# Tuning an antibody Fv against ribosome-binding factor A

Ribosome-binding factor A is a bacterial protein that helps the small ribosomal subunit mature. The version targeted here came from Spirochaetota, and the modelled site combined a helical face with neighbouring loops and strands.

Target sequence: MSEHSQKRIESRVREAVGMLIVSGEIKNPLLNTLVSVTRVVVSKDNAYATVYLSAPIDDHDLECSITALTKAAGFIQKRVGDFLGTRNTPRLTFKADVAVRDGDEINALLDSLRQEREKAGNGE

Starting Fv: VH: EVTLKESGPALVKPTQTLTLTCTFSGFSVSSSNMGAGWIRQPPGKALEWLANIYGKNYKSYNPSLKNRLTISKDTSKNQVVLTMTNMDPVDTATYYCARIQLPALAVWGQGTMVTVSS VL: DIQMTQSPSSLSASVGDRVTITCLASEDIFYRLAWYQQKPGKAPKLLIYAASLLESGVPSRFSGSGSGTDYTLTISSLQPEDFATYYCQQAYNYRFTFGGGTKVEIK

Predicted complex (target, then binder):
Amino acid sequence: MSEHSQKRIESRVREAVGMLIVSGEIKNPLLNTLVSVTRVVVSKDNAYATVYLSAPIDDHDLECSITALTKAAGFIQKRVGDFLGTRNTPRLTFKADVAVRDGDEINALLDSLRQEREKAGNGE
Amino acid sequence: EVTLKESGPALVKPTQTLTLTCTFSGFSVSSSNMGAGWIRQPPGKALEWLANIYGKNYKSYNPSLKNRLTISKDTSKNQVVLTMTNMDPVDTATYYCARIQLPALAVWGQGTMVTVSS
Amino acid sequence: DIQMTQSPSSLSASVGDRVTITCLASEDIFYRLAWYQQKPGKAPKLLIYAASLLESGVPSRFSGSGSGTDYTLTISSLQPEDFATYYCQQAYNYRFTFGGGTKVEIK
Repeated sequence: MSEHSQKRIESRVREAVGMLIVSGEIKNPLLNTLVSVTRVVVSKDNAYATVYLSAPIDDHDLECSITALTKAAGFIQKRVGDFLGTRNTPRLTFKADVAVRDGDEINALLDSLRQEREKAGNGE
Repeated sequence: EVTLKESGPALVKPTQTLTLTCTFSGFSVSSSNMGAGWIRQPPGKALEWLANIYGKNYKSYNPSLKNRLTISKDTSKNQVVLTMTNMDPVDTATYYCARIQLPALAVWGQGTMVTVSS
Repeated sequence: DIQMTQSPSSLSASVGDRVTITCLASEDIFYRLAWYQQKPGKAPKLLIYAASLLESGVPSRFSGSGSGTDYTLTISSLQPEDFATYYCQQAYNYRFTFGGGTKVEIK
């Protein structure tokens, strides 16, 4: 699978999971619908995908949402498969995105990381 | 039914600090899934987002106004508070508060007109 | 920051017309787009969230579509009560950015 094709699949999974979270189709009261998918990493064989999540909420409430998504993983996988139009949908694992936070914290972190990369690139 | 009502002065002089409150009814601002925003609209102009507050005090601000804005909660009064410093006549607008639910502004207050003039 | 370009800025239409309004984001916002209706002297009202999902109580003649950076609000058959200003708003990065608005006027 080419790197381009893996990035397409990652983007499509992000879209599908992101839509399911906001649509209200996941009927678990522990799921906070402010949760966003920040990135998806698909395994080389497309058998597994890790879905990283963030929200402007405290760590405990984010972990509750991850638990809710994990309990619904089979349902989400089926719906992602319908969205992708394939029978070979990756199995999903949900994790907190500890490197990225939403809102002003995310923007500050991204600015800091961009600044470090520019310094490193310039110093080569 | 969740409702919001803005309160604050109708008239502010240039350089003064504006304080606006948004009172929630039917929903607690101490809830972990709380989200609220402030938006303004100058007469005849487009909506302009000002600030959001979420959950246990995560906050975001319009970057062009960030040094002038403070958003906070008063859980004892079930209110969200916006403070804007150094008011100028160009800040004359209707100010709205709204509840954030499903990454959208689902419930809006009626708005309060604030005029900044000498 | 994410910029939202809404077009047209105004349009004239007759009752029964099909109306389309477009909103372009400066980067991919992954369906995190809302549409609002605002009548003169009133607060905005949410019509559509997540690009295509109708808010409760919104007539089915309103629909939203799009993906990536390109989103559209459609009114399939314009009614007298639909003459208003419409705004799009992105919610992807938890900093809400509005489009410039589209005024829909009676022809």

Structures and outcomes alike were computed, so every verdict reflects a prediction rather than an experiment. Numbering runs sequentially along each chain, and binder residues carry a VH or VL prefix.

In the starting model, VL F30, Y31, A50 and L53 lay along the target's helical face, from R14 to S23, joined by VH P103. VH Y54, VH Y58 and VL Y94 gathered around P56 in a target loop. Each design was made from, and compared with, the current lead, initially this Fv.

## VL Y94D

In the VL Y94D variant, the predicted interaction with the target was weakened. The CDR-L3 tyrosine had rested against target P56, whereas the aspartate variant could not be placed reliably. A small, charged side chain was probably a poor substitute for a ring lying against proline.

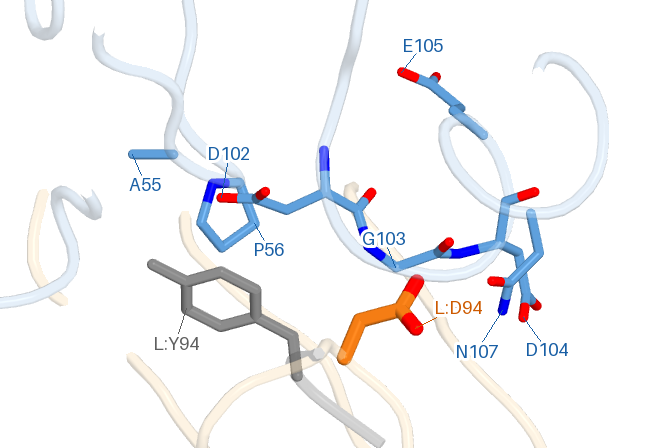
VL Y94D laid onto the earlier pose near target A55, P56 and D104, with the old side chain gray, the new one orange and target residues blue. Each close-up shows one of several predicted models, with close polar atoms joined by dashes; a bond that most other predictions lack is treated as absent in the text.

## VH Y54I

The model said VH Y54I weakened the interface. This CDR-H2 tyrosine had also leaned on target P56, and with isoleucine no dependable arrangement emerged. Isoleucine is hydrophobic but branched and shorter, which suggested that the ring's shape or reach mattered.

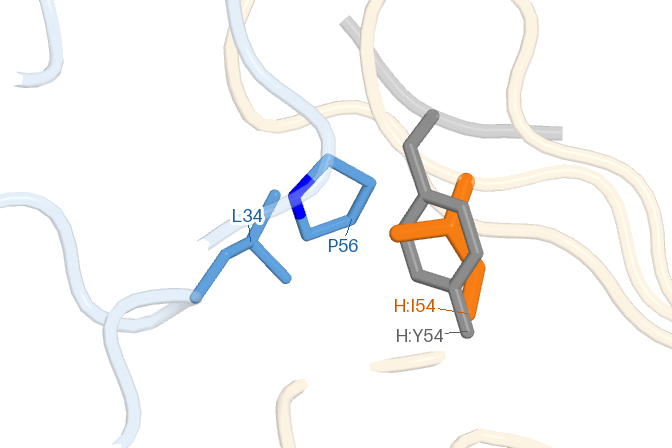
VH Y54I beside target L34 and P56.

## VL R95V

With VL R95V present, the binder's hold was predicted to loosen. The CDR-L3 arginine had only grazed target N107, yet valine left the binder's placement uncertain. So faint a contact did not explain the loss.

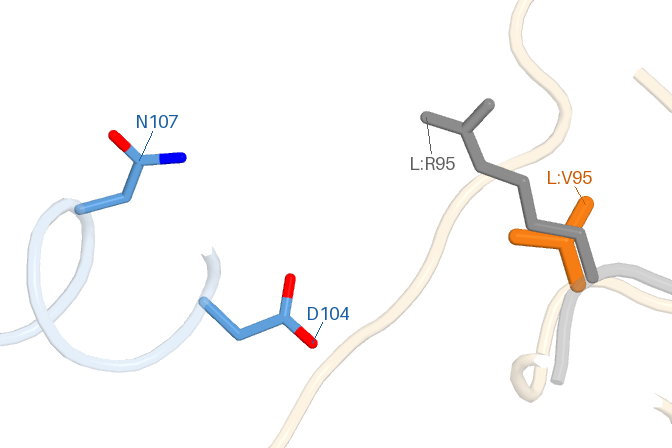
VL R95V near target D104 and N107.

## VL S52R

VL S52R appeared to leave predicted affinity higher. The CDR-L2 serine had scarcely reached target M19, while arginine settled against it. Arginine has a long hydrocarbon stem beneath its charged tip, and this plausibly suited the methionine. This design became the current lead.

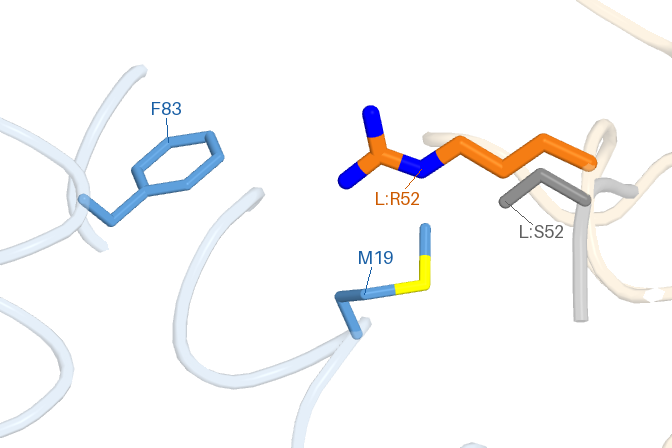
VL S52R with target M19 and F83.

## VH Y61R

When VH Y61R was introduced, the modelled complex was about as tight as before. The CDR-H2 tyrosine had no consistent partner, whereas arginine formed a salt bridge and a backbone hydrogen bond with target D104. The cost of shedding water may have offset the attraction between the charges. The mutation was not kept.

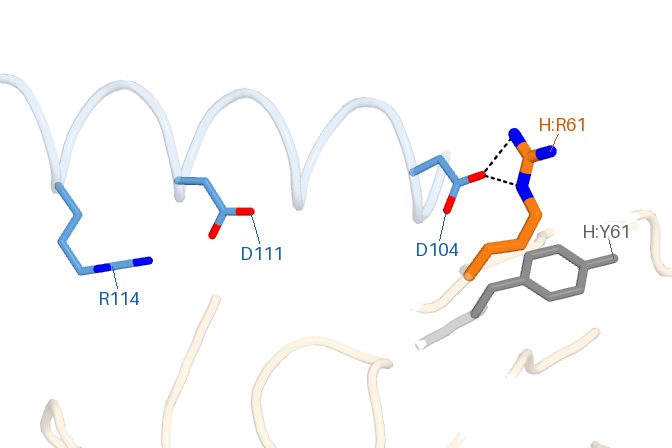
VH Y61R near target D104, D111 and R114.

## VH Y58R

In the VH Y58R variant, the computed interaction was weaker. The CDR-H2 tyrosine had covered target P56, I57 and D58 and hydrogen bonded to the I57 backbone. Arginine stayed against target P56 and I57 and bonded to the backbone of A55 and I57, but the binder shifted.

VH K56 picked up target D58, and VL A50 and L53 gained target M19, while VL Y31 lost M19 and VL A50 lost target V22. The rearrangement may have cost more than the new hydrogen bonding returned, and the tyrosine stayed.

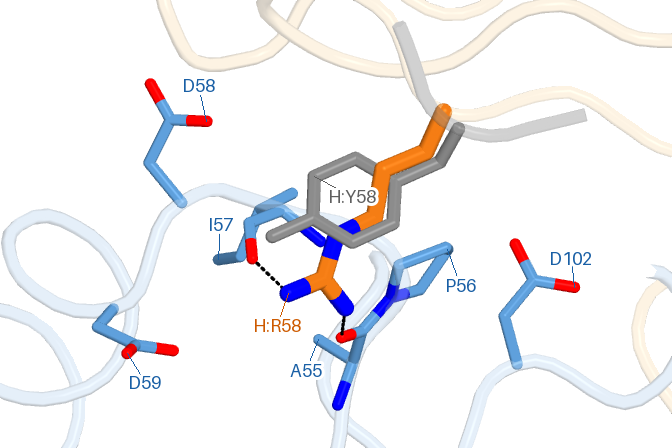
VH Y58R alongside target A55, P56, I57 and D58.

## VL Y94L

The model said VL Y94L greatly weakened the interface. In the current lead, the tyrosine lay against target A55 and P56 and hydrogen bonded to S36 and the backbone of L34 and S54. Leucine yielded no trustworthy complex. Like aspartate, it lacks both an aromatic ring and a side-chain hydrogen bond donor, a likely reason why neither served here.

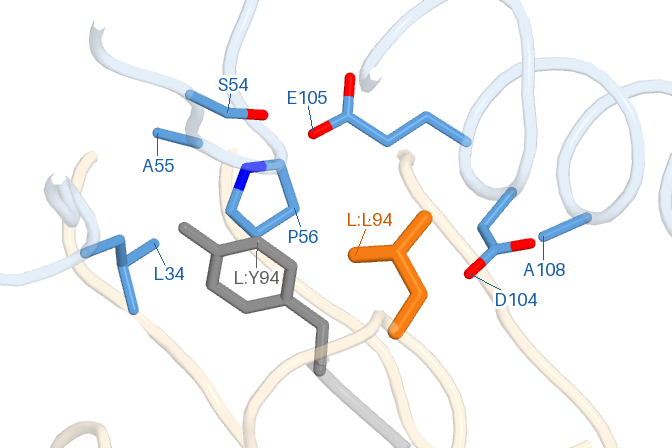
VL Y94L with target L34, S54, A55 and P56.

## VL R32L

With VL R32L present, the binder's hold was predicted to tighten considerably. The CDR-L1 arginine had hydrogen bonded to the backbone of target V35, while leucine made no lasting target contact. The binder moved, bringing VH L102 against target L34, VL Y31 against target G18, and VL A50 from target V22 to M19. A hydrogen bond from VL Y92 to target R14 was lost.

The benefit therefore looked indirect: removing a long, charged side chain may have let its neighbours seat better. The current lead now carried VL R32L/S52R.

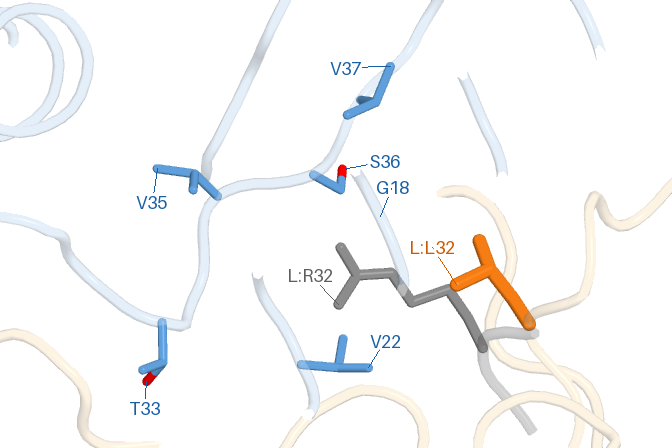
VL R32L near target G18, V22, T33 and V35.

## VL R95L

VL R95L seemed to leave predicted affinity where it was. In the current lead, the arginine formed a salt bridge with target D104, whereas leucine merely brushed target N107 and L110. The binder shifted, and VH Y58 gained hydrogen bonds to the backbone of target I57 and D58, perhaps compensating.

Valine had fared worse here, but on an earlier lead, so either side-chain shape or context could account for the difference. The arginine was retained.

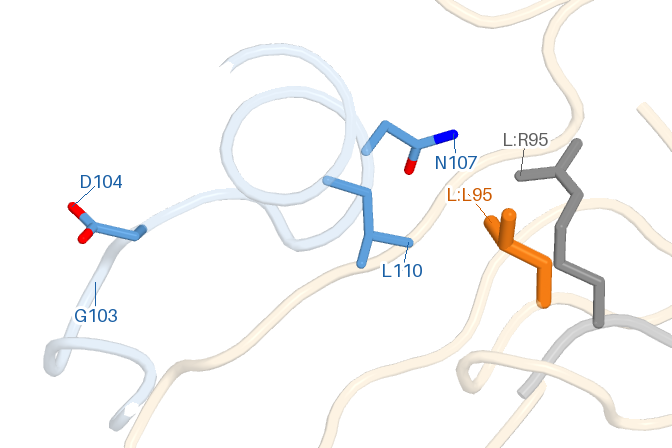
VL R95L beside target D104, N107 and L110.

## VL Y94W

When VL Y94W was introduced, the complex was essentially no different in predicted strength. Tryptophan kept the hydrogen bond to the target L34 backbone and lost those to S36 and S54, but spread across target S36, S54, A55, P56 and V100. Elsewhere, VH N33, VH Y61 and VL Y49 gained contacts with target T33, D111 and V22, respectively.

Although not adopted, it supported the idea that this position needed an aromatic ring able to donate a hydrogen bond.

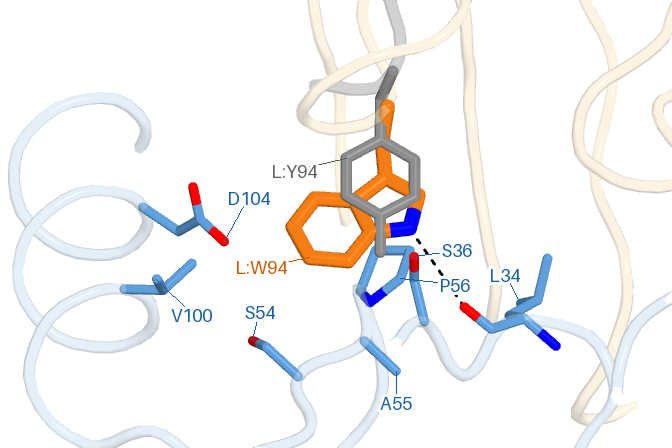
VL Y94W among target L34, S36, S54, P56 and V100.

## VL N93H

In the VL N93H variant, the predicted interaction was preserved. This CDR-L3 position exchanged a glancing contact with target D102 for an equally faint one with target V100. Neither side chain seemed to contribute much, and the current lead stood.

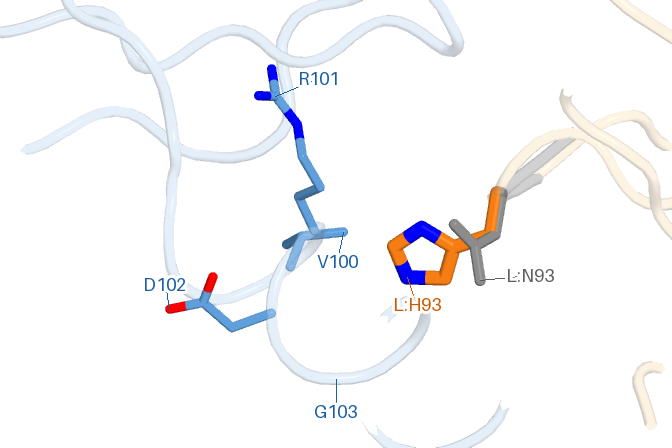
VL N93H near target V100 and D102.

## VH Y58N

The model said VH Y58N left the interface about as strong. The tyrosine had been touching target P56 and E105. Asparagine gave up E105 but stayed against P56 and hydrogen bonded to its backbone, possibly making up for the missing ring. It was not carried forward.

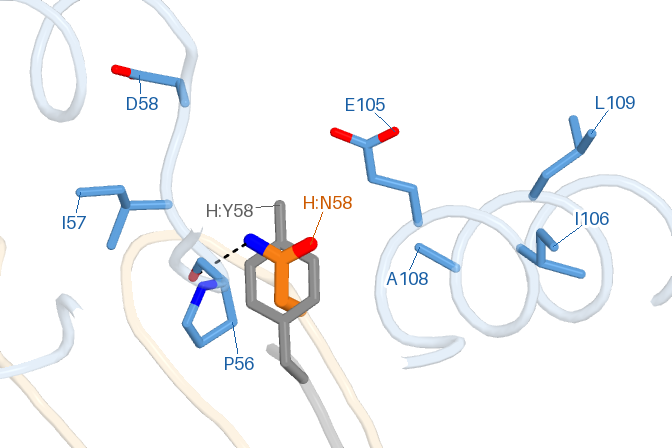
VH Y58N with target P56, I57 and E105.

## VH Y61R on the VL R32L/S52R background

With VH Y61R present in this newer lead, the predicted grip held steady. Tyrosine had skimmed target D104, and after a shift of the binder, arginine only skimmed target Q115. The earlier salt bridge did not return, suggesting that it was no dependable anchor. Again the tyrosine stayed.

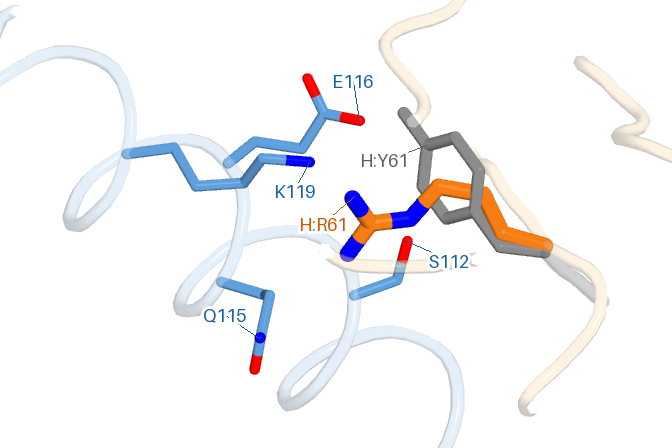
VH Y61R near target S112, Q115 and E116, with the old binder laid onto the new pose.

## VH L102F

VH L102F appeared to raise predicted affinity. The CDR-H3 leucine had sat against target L34, whereas phenylalanine made only light contacts across target V22, T33, L34 and S36. The framework residue VL Y49 also came to rest on target V22.

The broader ring may have fitted better between the target's helix and loop, though such light contacts did not fully explain the gain. The mutation joined the current lead.

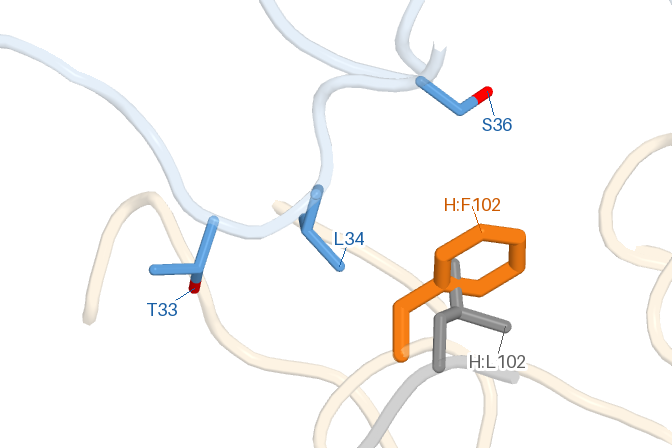
VH L102F beside target T33, L34 and S36.

## VH Y58F

When VH Y58F was introduced, the modelled complex was about equally tight. Phenylalanine kept tyrosine's contact with target P56 and added I57, while a shift brought VL Y31 against target R14. The hydroxyl seemed dispensable, but removing it offered no clear advantage, and the lead was unchanged.

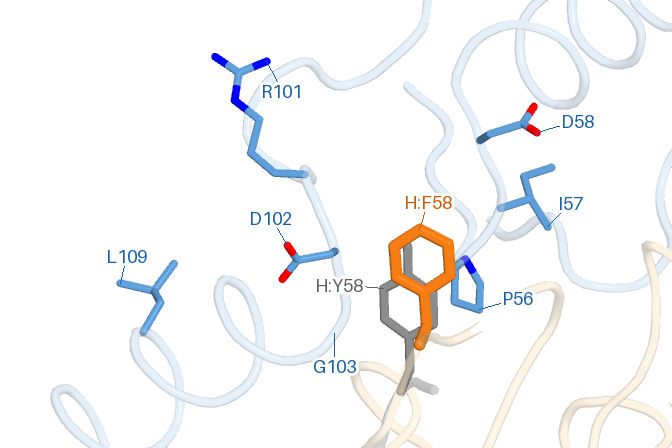
VH Y58F alongside target P56, I57 and D58.

## VH N33L

In the VH N33L variant, the predicted interaction was weakened. The CDR-H1 asparagine had lightly touched target N32, T33 and L34, while leucine pressed against N32 alone. A greasy side chain probably suited that polar partner poorly, and the mutation was dropped.

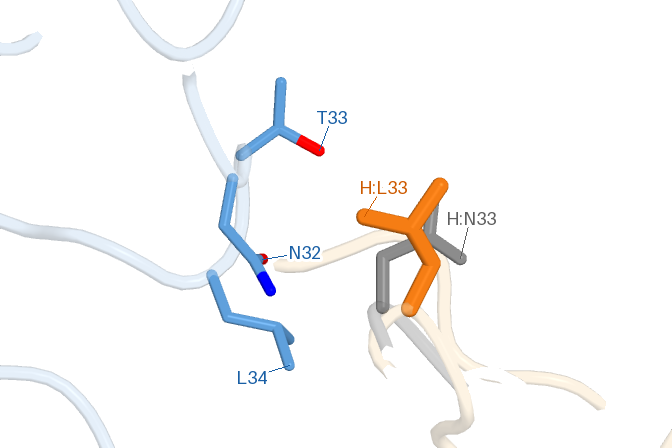
VH N33L with target N32, T33 and L34.

## VL R32L/S52R with VH L102F

The best design overall combined VL R32L/S52R with VH L102F. It ranked far above the start in predicted binding, and its interface was modelled with confidence.

Final Fv: VH: EVTLKESGPALVKPTQTLTLTCTFSGFSVSSSNMGAGWIRQPPGKALEWLANIYGKNYKSYNPSLKNRLTISKDTSKNQVVLTMTNMDPVDTATYYCARIQFPALAVWGQGTMVTVSS VL: DIQMTQSPSSLSASVGDRVTITCLASEDIFYLLAWYQQKPGKAPKLLIYAARLLESGVPSRFSGSGSGTDYTLTISSLQPEDFATYYCQQAYNYRFTFGGGTKVEIK

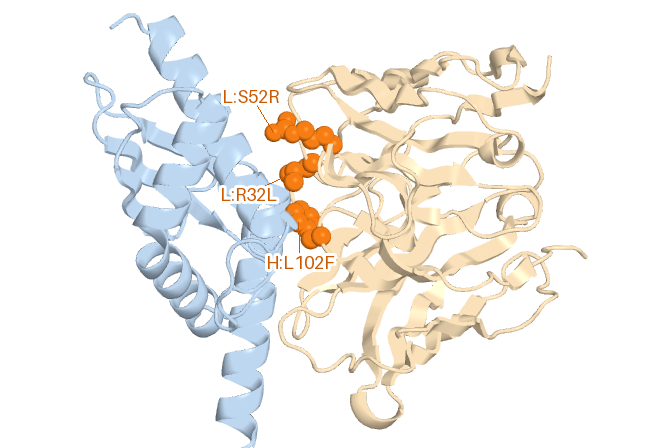
The whole final complex, with the target pale blue, the binder pale orange and the side chains of VL L32, VL R52 and VH F102 as orange spheres.

## What this target wants from a binder

The predictions favored aromatic side chains around target P56. VL Y94 combined contact with the proline and hydrogen bonds to target L34, S36 and S54, and of the replacements tried, only tryptophan matched it. VH Y54 spanned target L34 and P56. VH position 58 was more permissive, accepting tyrosine, phenylalanine or asparagine.

Along the helix, the favored design covered target M19 with VL Y31, A50, R52 and L53, and target V22 with VH P103 and VL Y49, while VL F30 met target R14. Long, positive VL R52 also formed a salt bridge with target E15. Leucine was preferred over arginine at VL position 32, and phenylalanine over leucine at VH position 102, apparently for overall fit.

The changes to avoid, by these predictions, were aspartate or leucine for VL Y94, isoleucine for VH Y54, arginine for VH Y58, leucine for polar VH N33 and, at least in the starting Fv, valine for VL R95. A new salt bridge to target D104 was not enough to improve predicted binding.